Editing a minibinder against a Thermotogae tail assembly chaperone

The target is a tail assembly chaperone from Thermotogae, or possibly one domain of it.

Target sequence: MKHEIITPFYRKTVRINEYNVTFKPLPGSKIFLLSPALKIAPKLEKGGIDLTTEELDAVLSLAEAVIDSWDFGPEKGEVLKVTKENIGLFQFTDLMKILTNSIMMAFPKGELEDFPEGSEKEQKTITKS

Starting binder sequence: SEEERRRRRREIVKTSIQKFKILILLVGGDPQSFAEQFSLEEIRFVIRMLELMLEILESDEEKDSEEIKEDIEEIKEYLEYFKEAEREKLSQ

Structure prediction before any mutation:
């Protein structure tokens, strides 16, 4: 069953190189991982790919939080555990595809969607919890 | 309070602008490239998010400040980008 994008059970599987990587929404408890990963934007604007160790770690930390599963691993062997170390084995261009999908999973969907119902916002009775 | 909610909305919009900026950069800056990588449902979700962000800023009491005006123009540019991606997806 396909879940809507805004639920924590939404899953998207993306073909990255010869592997399938399944993404999940970034948990609200891990939103703090987002801002550090976004700090690479100035380098991307200039076409730079020389990430510092700290920048790379931020990218890998975000990806680790949103990769649910994958079939990545040696041809004869078990699928590798989803960890920062193993995500870091991807070539840079593939890692950037992983980052693209990771950022797509980190939008604050519920908070913005509640705002168009302005008439309900003006009622005091909706403040319970 | 209502003022606290407005401030939080603005901060969320600012963060979301940066998310869309880097997303466009990662895809290569071309709406066709985004349409090739993402589904129609995902493109429409992004459009809905941008439209909500625009509504929030255009209804803000400080909408005439230079910071908010700049953010509004940036959101409109991104909206054009993703609407073009939607058109590309629908034409396939």
């Amino acid at each position: 069953m396909k879940h809507e994008i805004i639920t924590p059970f939404y899953r998207k599987t993306v073909r990255i190189n010869e592997y399938n990587v399944t993404f999940k929404p970034l948990p609200g408890s891990k939103i703090f991982l987002l801002s550090p990963a976004l700090k690479i934007a100035p380098k991307l604007e200039k076409g730079g790919i020389d990430l510092t160790t700290e920048e790379l770690d931020a990218v890998l930390s975000l990806a680790e939080a949103v990769i649910d599963s994958w079939d990545f691993g040696p041809e004869k062997g078990e699928v590798l555990k989803v960890t920062k170390e193993n995500i870091g084995l991807f070539q840079f261009t593939d890692l950037m595809k992983i980052l693209t999908n990771s950022i797509m999973m980190a939008f604050p969907k519920g908070e913005l969607e509640d705002f168009p119902e302005g008439s309900e916002k003006e009622q005091k009775t909706i403040t319970k919890s | 309070s209502e003022e606290e909610r407005r401030r939080r909305r603005r901060e969320i919009v600012k963060t979301s602008i940066q998310k869309f900026k880097i997303l466009i950069l990662l895809v290569g800056g071309d709406p066709q490239s985004f349409a090739e990588q993402f589904s129609l449902e995902e493109i429409r979700f992004v459009i809905r998010m941008l439209e909500l962000m625009l509504e929030i800023l255009e209804s803000d009491e400080e909408k005439d400040s230079e910071e908010i005006k700049e953010d509004i123009e940036e959101i409109k540019e991104y909206l054009e980008y993703f609407k073009e991606a939607e058109r590309e997806k629908l034409s396939q």

All structures and binding outcomes here are computed predictions, not measurements.

Round 1 makes the binder edits V13I, F20M, L25I and F38H. V13 has no steady contact, F20 rests on target F107, L25 on E45, and F38 on T100 and M104. In terms of binding the target, the set presumably makes the binder far inferior to the running best. I13 grazes target L112, M20 keeps F107 and I25 adds L44, but H38 only skims its neighbors. A polar histidine may cover M104 less well than phenylalanine, though the edits cannot be judged separately.

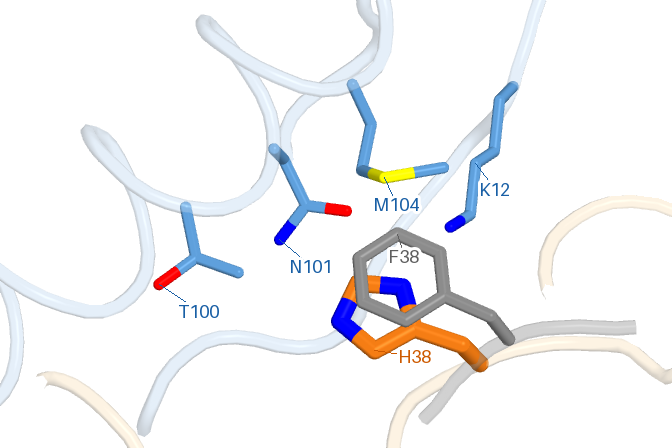
F38H near target K12, T100, N101 and M104, with the old side chain gray, the new one orange and target residues blue. Dashes in these pictures mark polar contacts in a single prediction; a bond that most other predictions lack is treated as absent in the text.

Round 2 tries E2L, at a position in the binder's first helix with no steady target contact. The edit is expected to leave affinity essentially intact. The leucine finds no partner either, which probably explains the indifference, and the starting design stays.

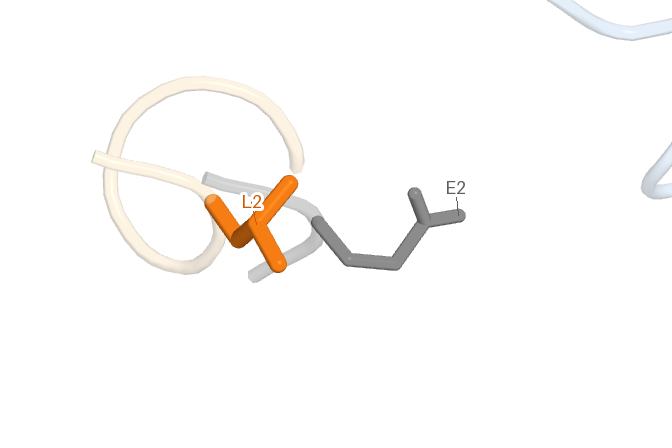
E2L, with no target residue close enough to draw.

Round 3 combines S16V, K19M, I22L and V46Y. Binder S16 grazes target P108 and L112, while K19 touches L34 and F107 and hydrogen-bonds to the A106 backbone. I22 sits among target L38, I40, A41, L44 and I103, and V46 meets M104. In the prediction, the combination greatly weakens binding. The pose shifts: V16 meets target F107, M19 meets L34 and I103, L22 keeps only I40, and Y46 spans T100 and M104. The salt bridge from binder K21 to target E45 is lost. Added bulk may displace the helices, but no single edit can be blamed.

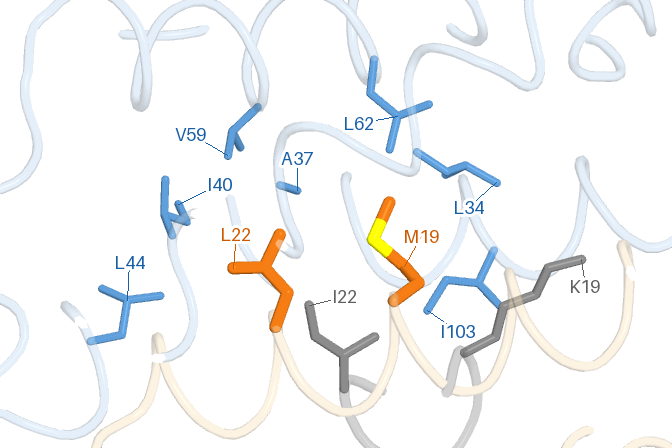
K19M and I22L with target L34, A37, I40, L44, V59, L62 and I103.

Round 4 makes R8K, R9K, L23M and R48F. Binder R8 brushes target E111, R9 lies on F115, L23 touches T100, and R48 has no steady partner. The result is presumably a binder inferior to the running best. K8 lets go and K9 keeps its contact, while M23 extends to target I103, M104 and F107, and F48 finds H3. Binder M49 loses target F107, but the contacts do not clearly explain the decline.

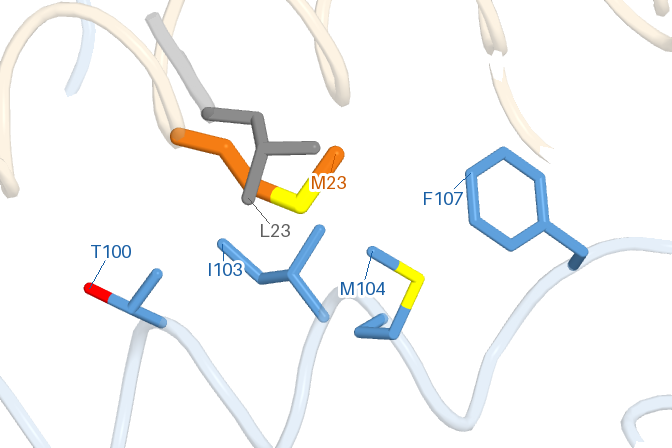
L23M with target T100, I103, M104 and F107.

Round 5 tries T15L in the first helix, where the threonine makes no steady contact. The edit is expected to raise affinity for the target. L15 reaches target I31, L34 and S35, and binder K19 trades its L34 contact for a hydrogen bond to the I103 backbone. The longer, nonpolar side chain probably covers a hydrophobic patch that threonine leaves open. T15L is carried forward.

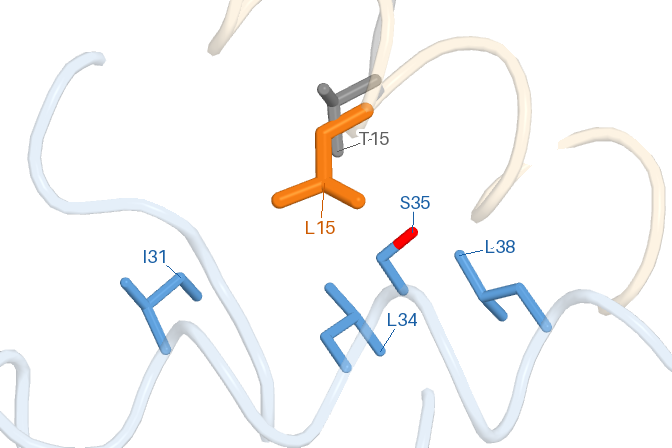
T15L with target I31, L34, S35 and L38.

Round 6 brings E2L, I22L, G29K and I68V. Of these, only binder I22 touches the target, in the pocket around L38, A41 and I103. Together the edits strengthen predicted binding. L22 keeps those partners and releases target I40 and L44, while binder L25 gains A41 and L26 regains M96. The other edited positions stay clear of the target. Repacking around L22 is a plausible cause, but it is not isolated, and I22L was also part of the weaker round 3 variant. All four edits join the running best.

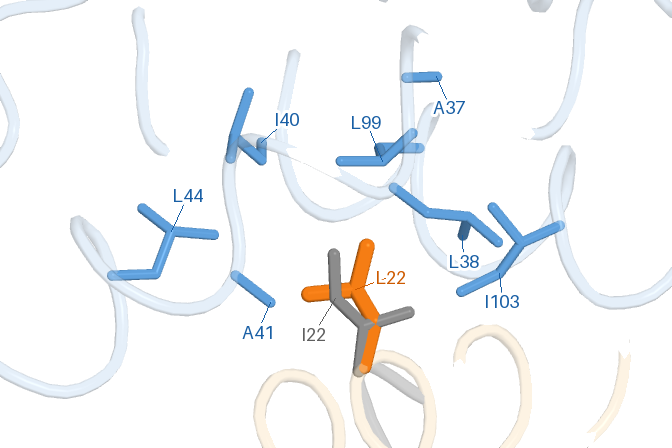
I22L with target A37, L38, I40, A41, L44, L99 and I103.

Round 7 makes L22M, L26Y, E42W and R48K. Binder L22 sits by target L38, A41 and I103, and L26 by M96, L99 and T100. E42 touches target I5 and M104, hydrogen-bonds to Y10 and forms a salt bridge with K12, while R48 skims E4. This variant presumably binds far less well than the running best. It cannot be placed reliably, so its contacts are unknown. Large rings at fitted sites and removal of the salt bridge's acid are both possible causes.

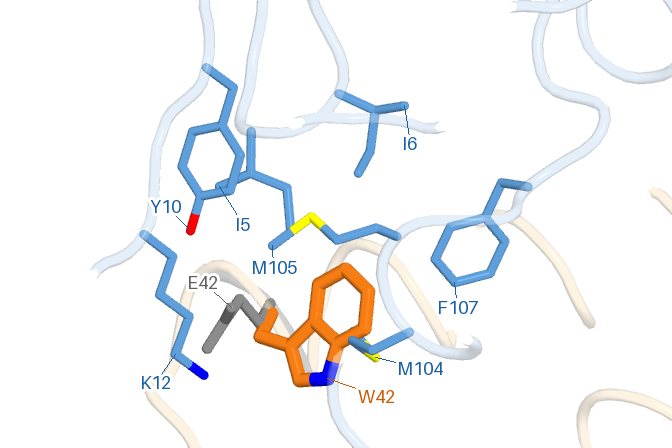
E42W, laid onto the earlier design's pose, with target I5, I6, Y10, K12, M104, M105 and F107.

Round 8 tries I12L, where the binder's isoleucine lies against target P108, E111 and L112. Affinity is expected to stay about the same. The leucine keeps P108 and E111, and binder R9 gains a hydrogen bond to the target L112 backbone. Either isomer seems to suit this site, and I12 stays.

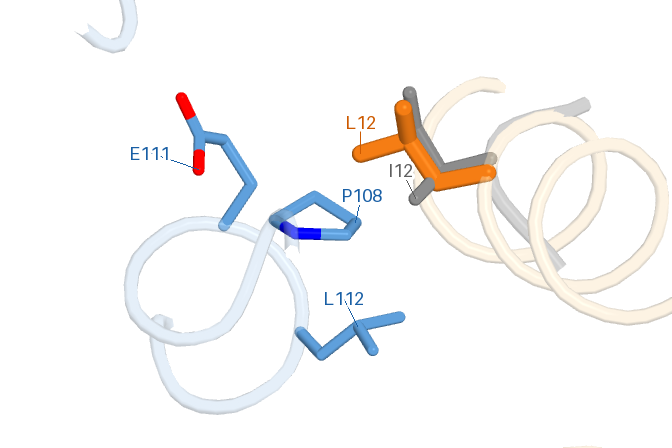
I12L with target P108, E111 and L112.

Round 9 combines K19L, L25K, Q37W and I56V. Binder K19 touches target L38 and F107 and hydrogen-bonds to the I103 and A106 backbones. L25 covers target A41, L44 and E45, Q37 grazes K12, and I56 grazes L112. The edits sharply weaken modelled binding. In a shifted pose, L19 spreads over nearby nonpolar residues, K25 reaches target L51 and pairs with E55, W37 meets M96, K97 and T100, and V56 meets F115. The new contacts may come at the cost of the original fit, with no one edit shown to be responsible.

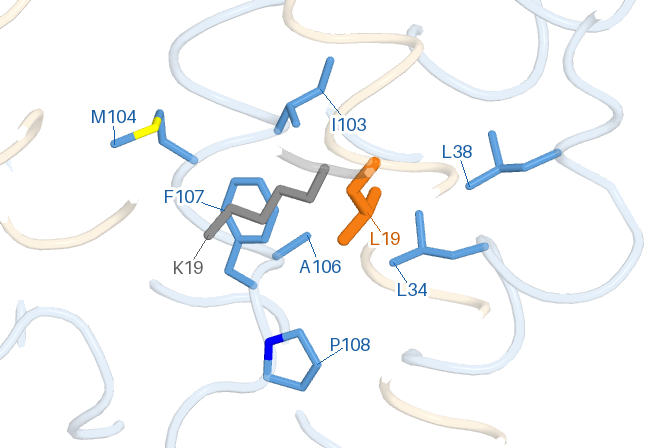
K19L with target L34, L38, I103, M104, A106, F107 and P108.

Round 10 tests L25I alone, at the binder position facing target A41, L44 and E45. It presumably leaves the binder on par with the running best. Isoleucine keeps the same partners, so similar size and hydrophobicity seem sufficient, and this edit is unlikely to explain round 1. L25 stays.

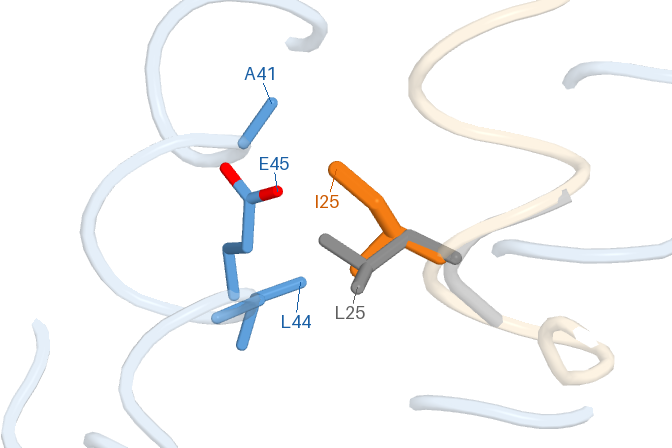
L25I with target A41, L44 and E45.

Round 11 tries I56N in the third helix, where the isoleucine just brushes target L112. The edit is expected to leave affinity roughly intact. Asparagine lightly touches target L112 and F115, probably too loosely for its polarity to matter. It is not kept.

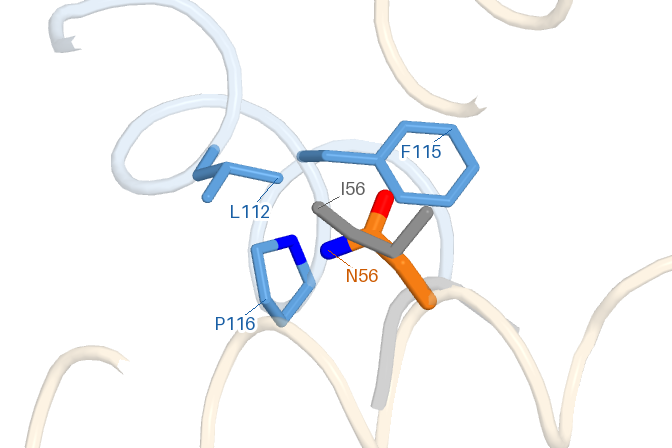
I56N with target L112, F115 and P116.

Round 12 makes E55R, next door in the binder and without a steady target contact. The edit leaves predicted binding about unchanged. Arginine also finds no partner, though binder L52 loses target E113. Charge seems unimportant here, and E55 stays.

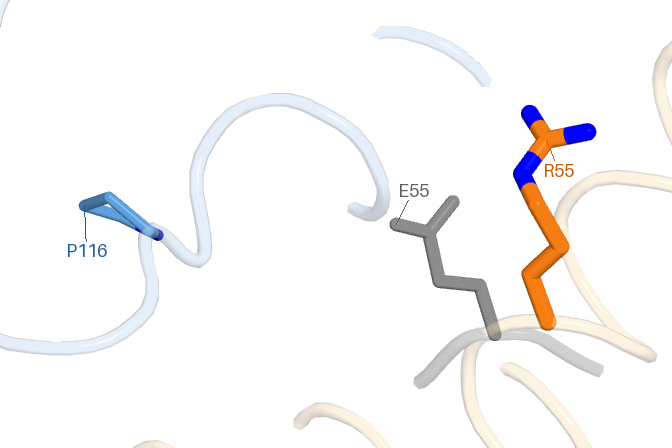
E55R near target P116.

Round 13 tries L22F, replacing the leucine that sits against target L38, A41 and I103. This presumably makes the binder far inferior to the running best. The phenylalanine keeps L38 and A41 but loses I103, and binder K19 comes off target L38. The rigid ring is probably too large to settle where leucine and isoleucine fit.

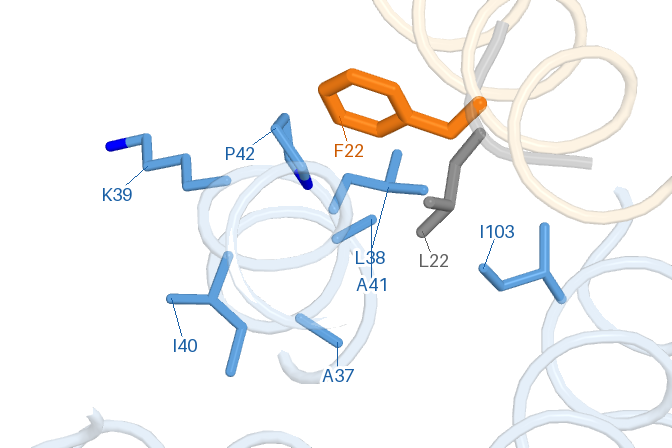
L22F with target A37, L38, K39, I40, A41, P42 and I103.

Round 14 makes L52F in the third helix, where the leucine touches target E113. Affinity is expected to hold at about the same level. The ring moves to target L112 and I126, apparently an even exchange at a roomy edge of the interface. L52 stays.

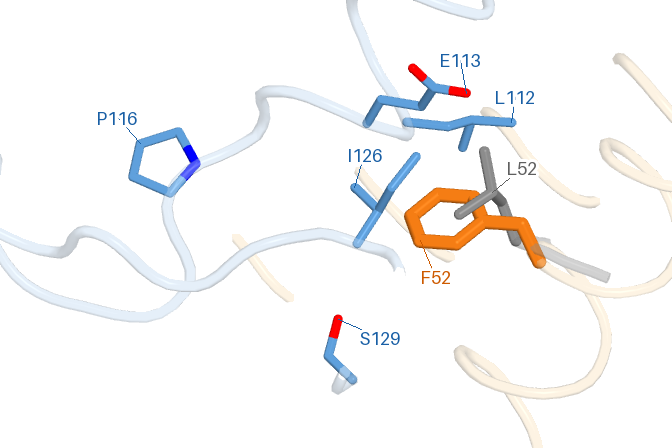
L52F with target L112, E113, P116, I126 and S129.

Round 15 tries L26V, shortening the binder side chain that meets target M96, L99 and T100. The edit greatly weakens computed binding. Valine keeps M96 and T100 but misses L99, and binder K19 loses its hydrogen bond to the target I103 backbone. Neighbors gain contacts, yet these seem not to replace leucine's reach into the hydrophobic site.

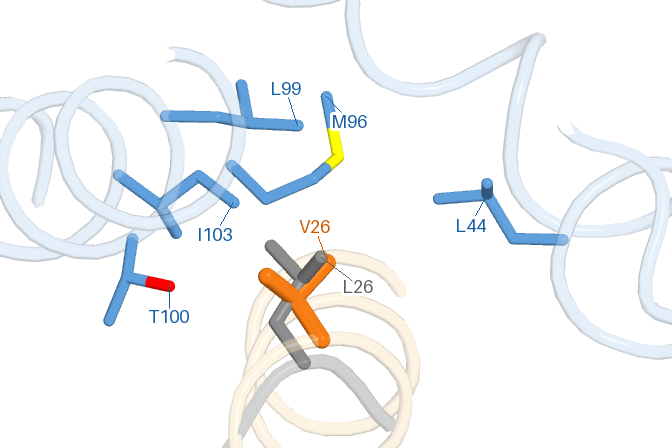
L26V with target L44, M96, L99, T100 and I103.

Round 16 combines L15F, L23M, V46A and L52Y. Binder L15 touches target L34 and S35, L23 touches I103, V46 rests on M104 and F107, and L52 meets E113. The variant is presumably much poorer at binding than the running best. F15 adds target L38, M23 adds M104 and F107, and Y52 moves to L112, but A46 loses its hold and binder F34 comes off M104. A gap beside M104 could be responsible, although V46A is not tested alone.

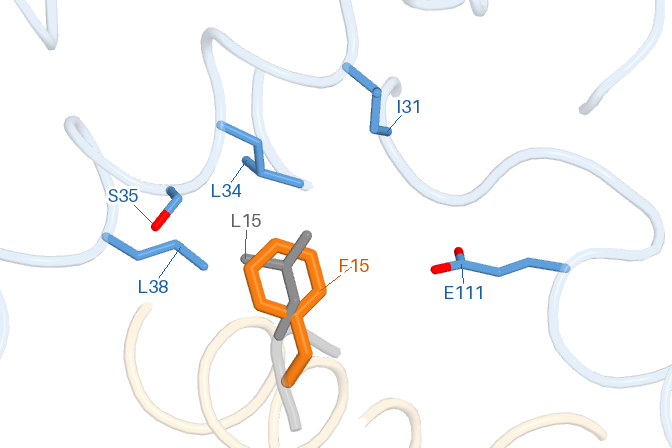
L15F with target I31, L34, S35, L38 and E111.

Round 17 tries L26E, again at the leucine facing target M96, L99 and T100. The edit is expected to lower affinity sharply. The binder takes a different pose, with E26 hydrogen-bonding to target S35. Burying a charge at the original site is probably too costly, which, with the valine result, suggests a need for both length and hydrophobicity.

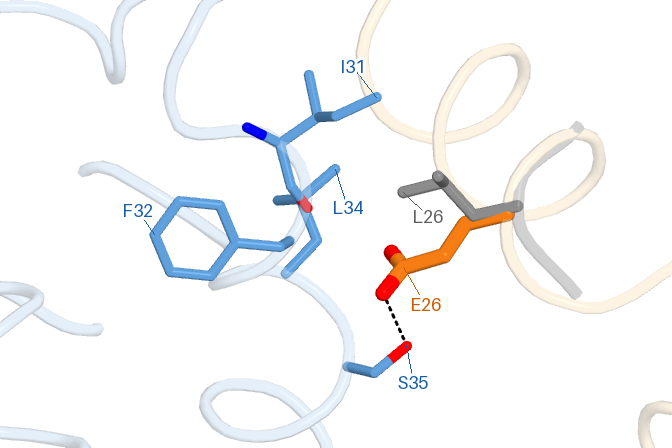
L26E, with the old binder laid onto the new pose, near target I31, F32, L34 and S35.

Round 18 makes K19A, removing the lysine that touches target L38 and F107 and hydrogen-bonds to the I103 and A106 backbones. The edit strengthens predicted binding. Alanine keeps L38 and F107 without the hydrogen bonds. Binder L15 regains target I31, L23 moves from I103 to F107, and M49 gains P108. A small side chain may let the surfaces close while sparing a buried charge. That fits the weaker variants with methionine or leucine here, though those carried other edits. K19A is carried forward.

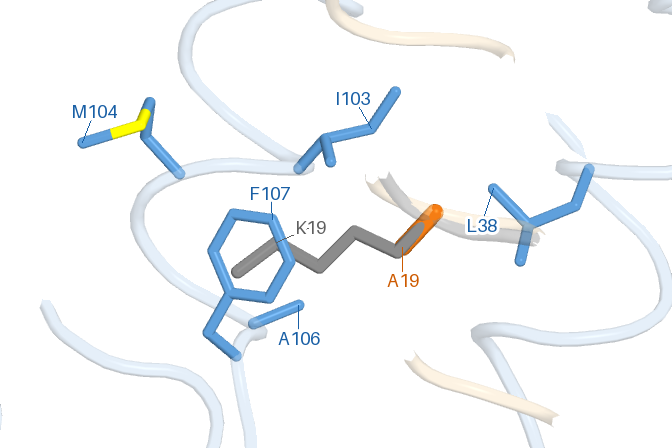
K19A with target L38, I103, M104, A106 and F107.

Round 19 combines R8D, E42K, V46I and R48H. Binder R8 has no steady contact, E42 touches target I5 and M104 and pairs with K12, V46 lies on M104 and F107, and R48 meets K109. The set presumably leaves the binder far inferior to the running best. No dependable pose emerges. A lysine at 42 would face target K12, turning attraction into repulsion, but the other edits may contribute.

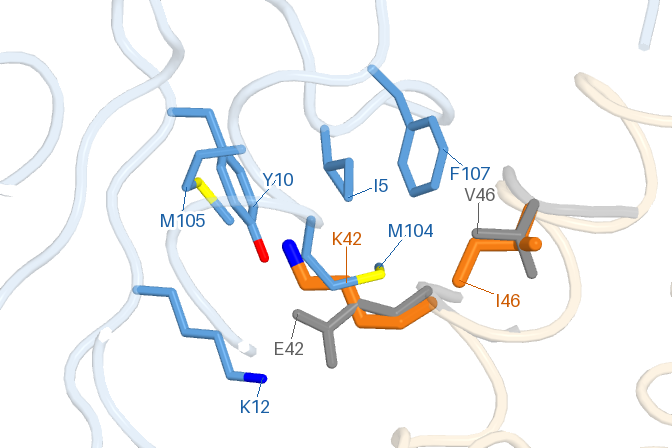
E42K and V46I, laid onto the earlier design's pose, with target I5, Y10, K12, M104, M105 and F107.

The best design overall comes from round 18 and carries E2L, T15L, K19A, I22L, G29K and I68V. It is predicted to bind far better than the start, with a confidently modelled interface.

Final binder sequence: SLEERRRRRREIVKLSIQAFKLLILLVGKDPQSFAEQFSLEEIRFVIRMLELMLEILESDEEKDSEEVKEDIEEIKEYLEYFKEAEREKLSQ

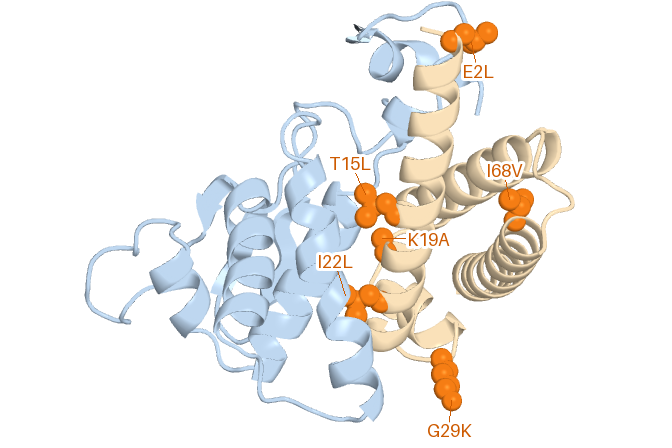
The final complex, with the target pale blue, the binder pale orange and side chains that differ from the start as orange spheres.

For this target, the predictions favor a closely fitted, mostly nonpolar face. On the binder's first helix, that means leucine at 15 for target I31 and L34, a small alanine at 19 against L38 and F107, leucine at 22 by A41 and I103, and leucine at 26 reaching M96, L99 and T100. Positions 12 and 25 accept leucine or isoleucine.

The predictions also favor keeping binder F20, F38 and V46 around target M104 and F107, and the acidic E42 opposite target K12, though this evidence comes only from combined edits. Binder F45 and M49 extend the interface toward target K109 but are untested. Positions 2, 52, 55 and 56 tolerate the single edits tried. The changes to avoid are an aromatic ring at 22, a shorter or charged residue at 26 and, less certainly, bulk at 19 or loss of the acid at 42.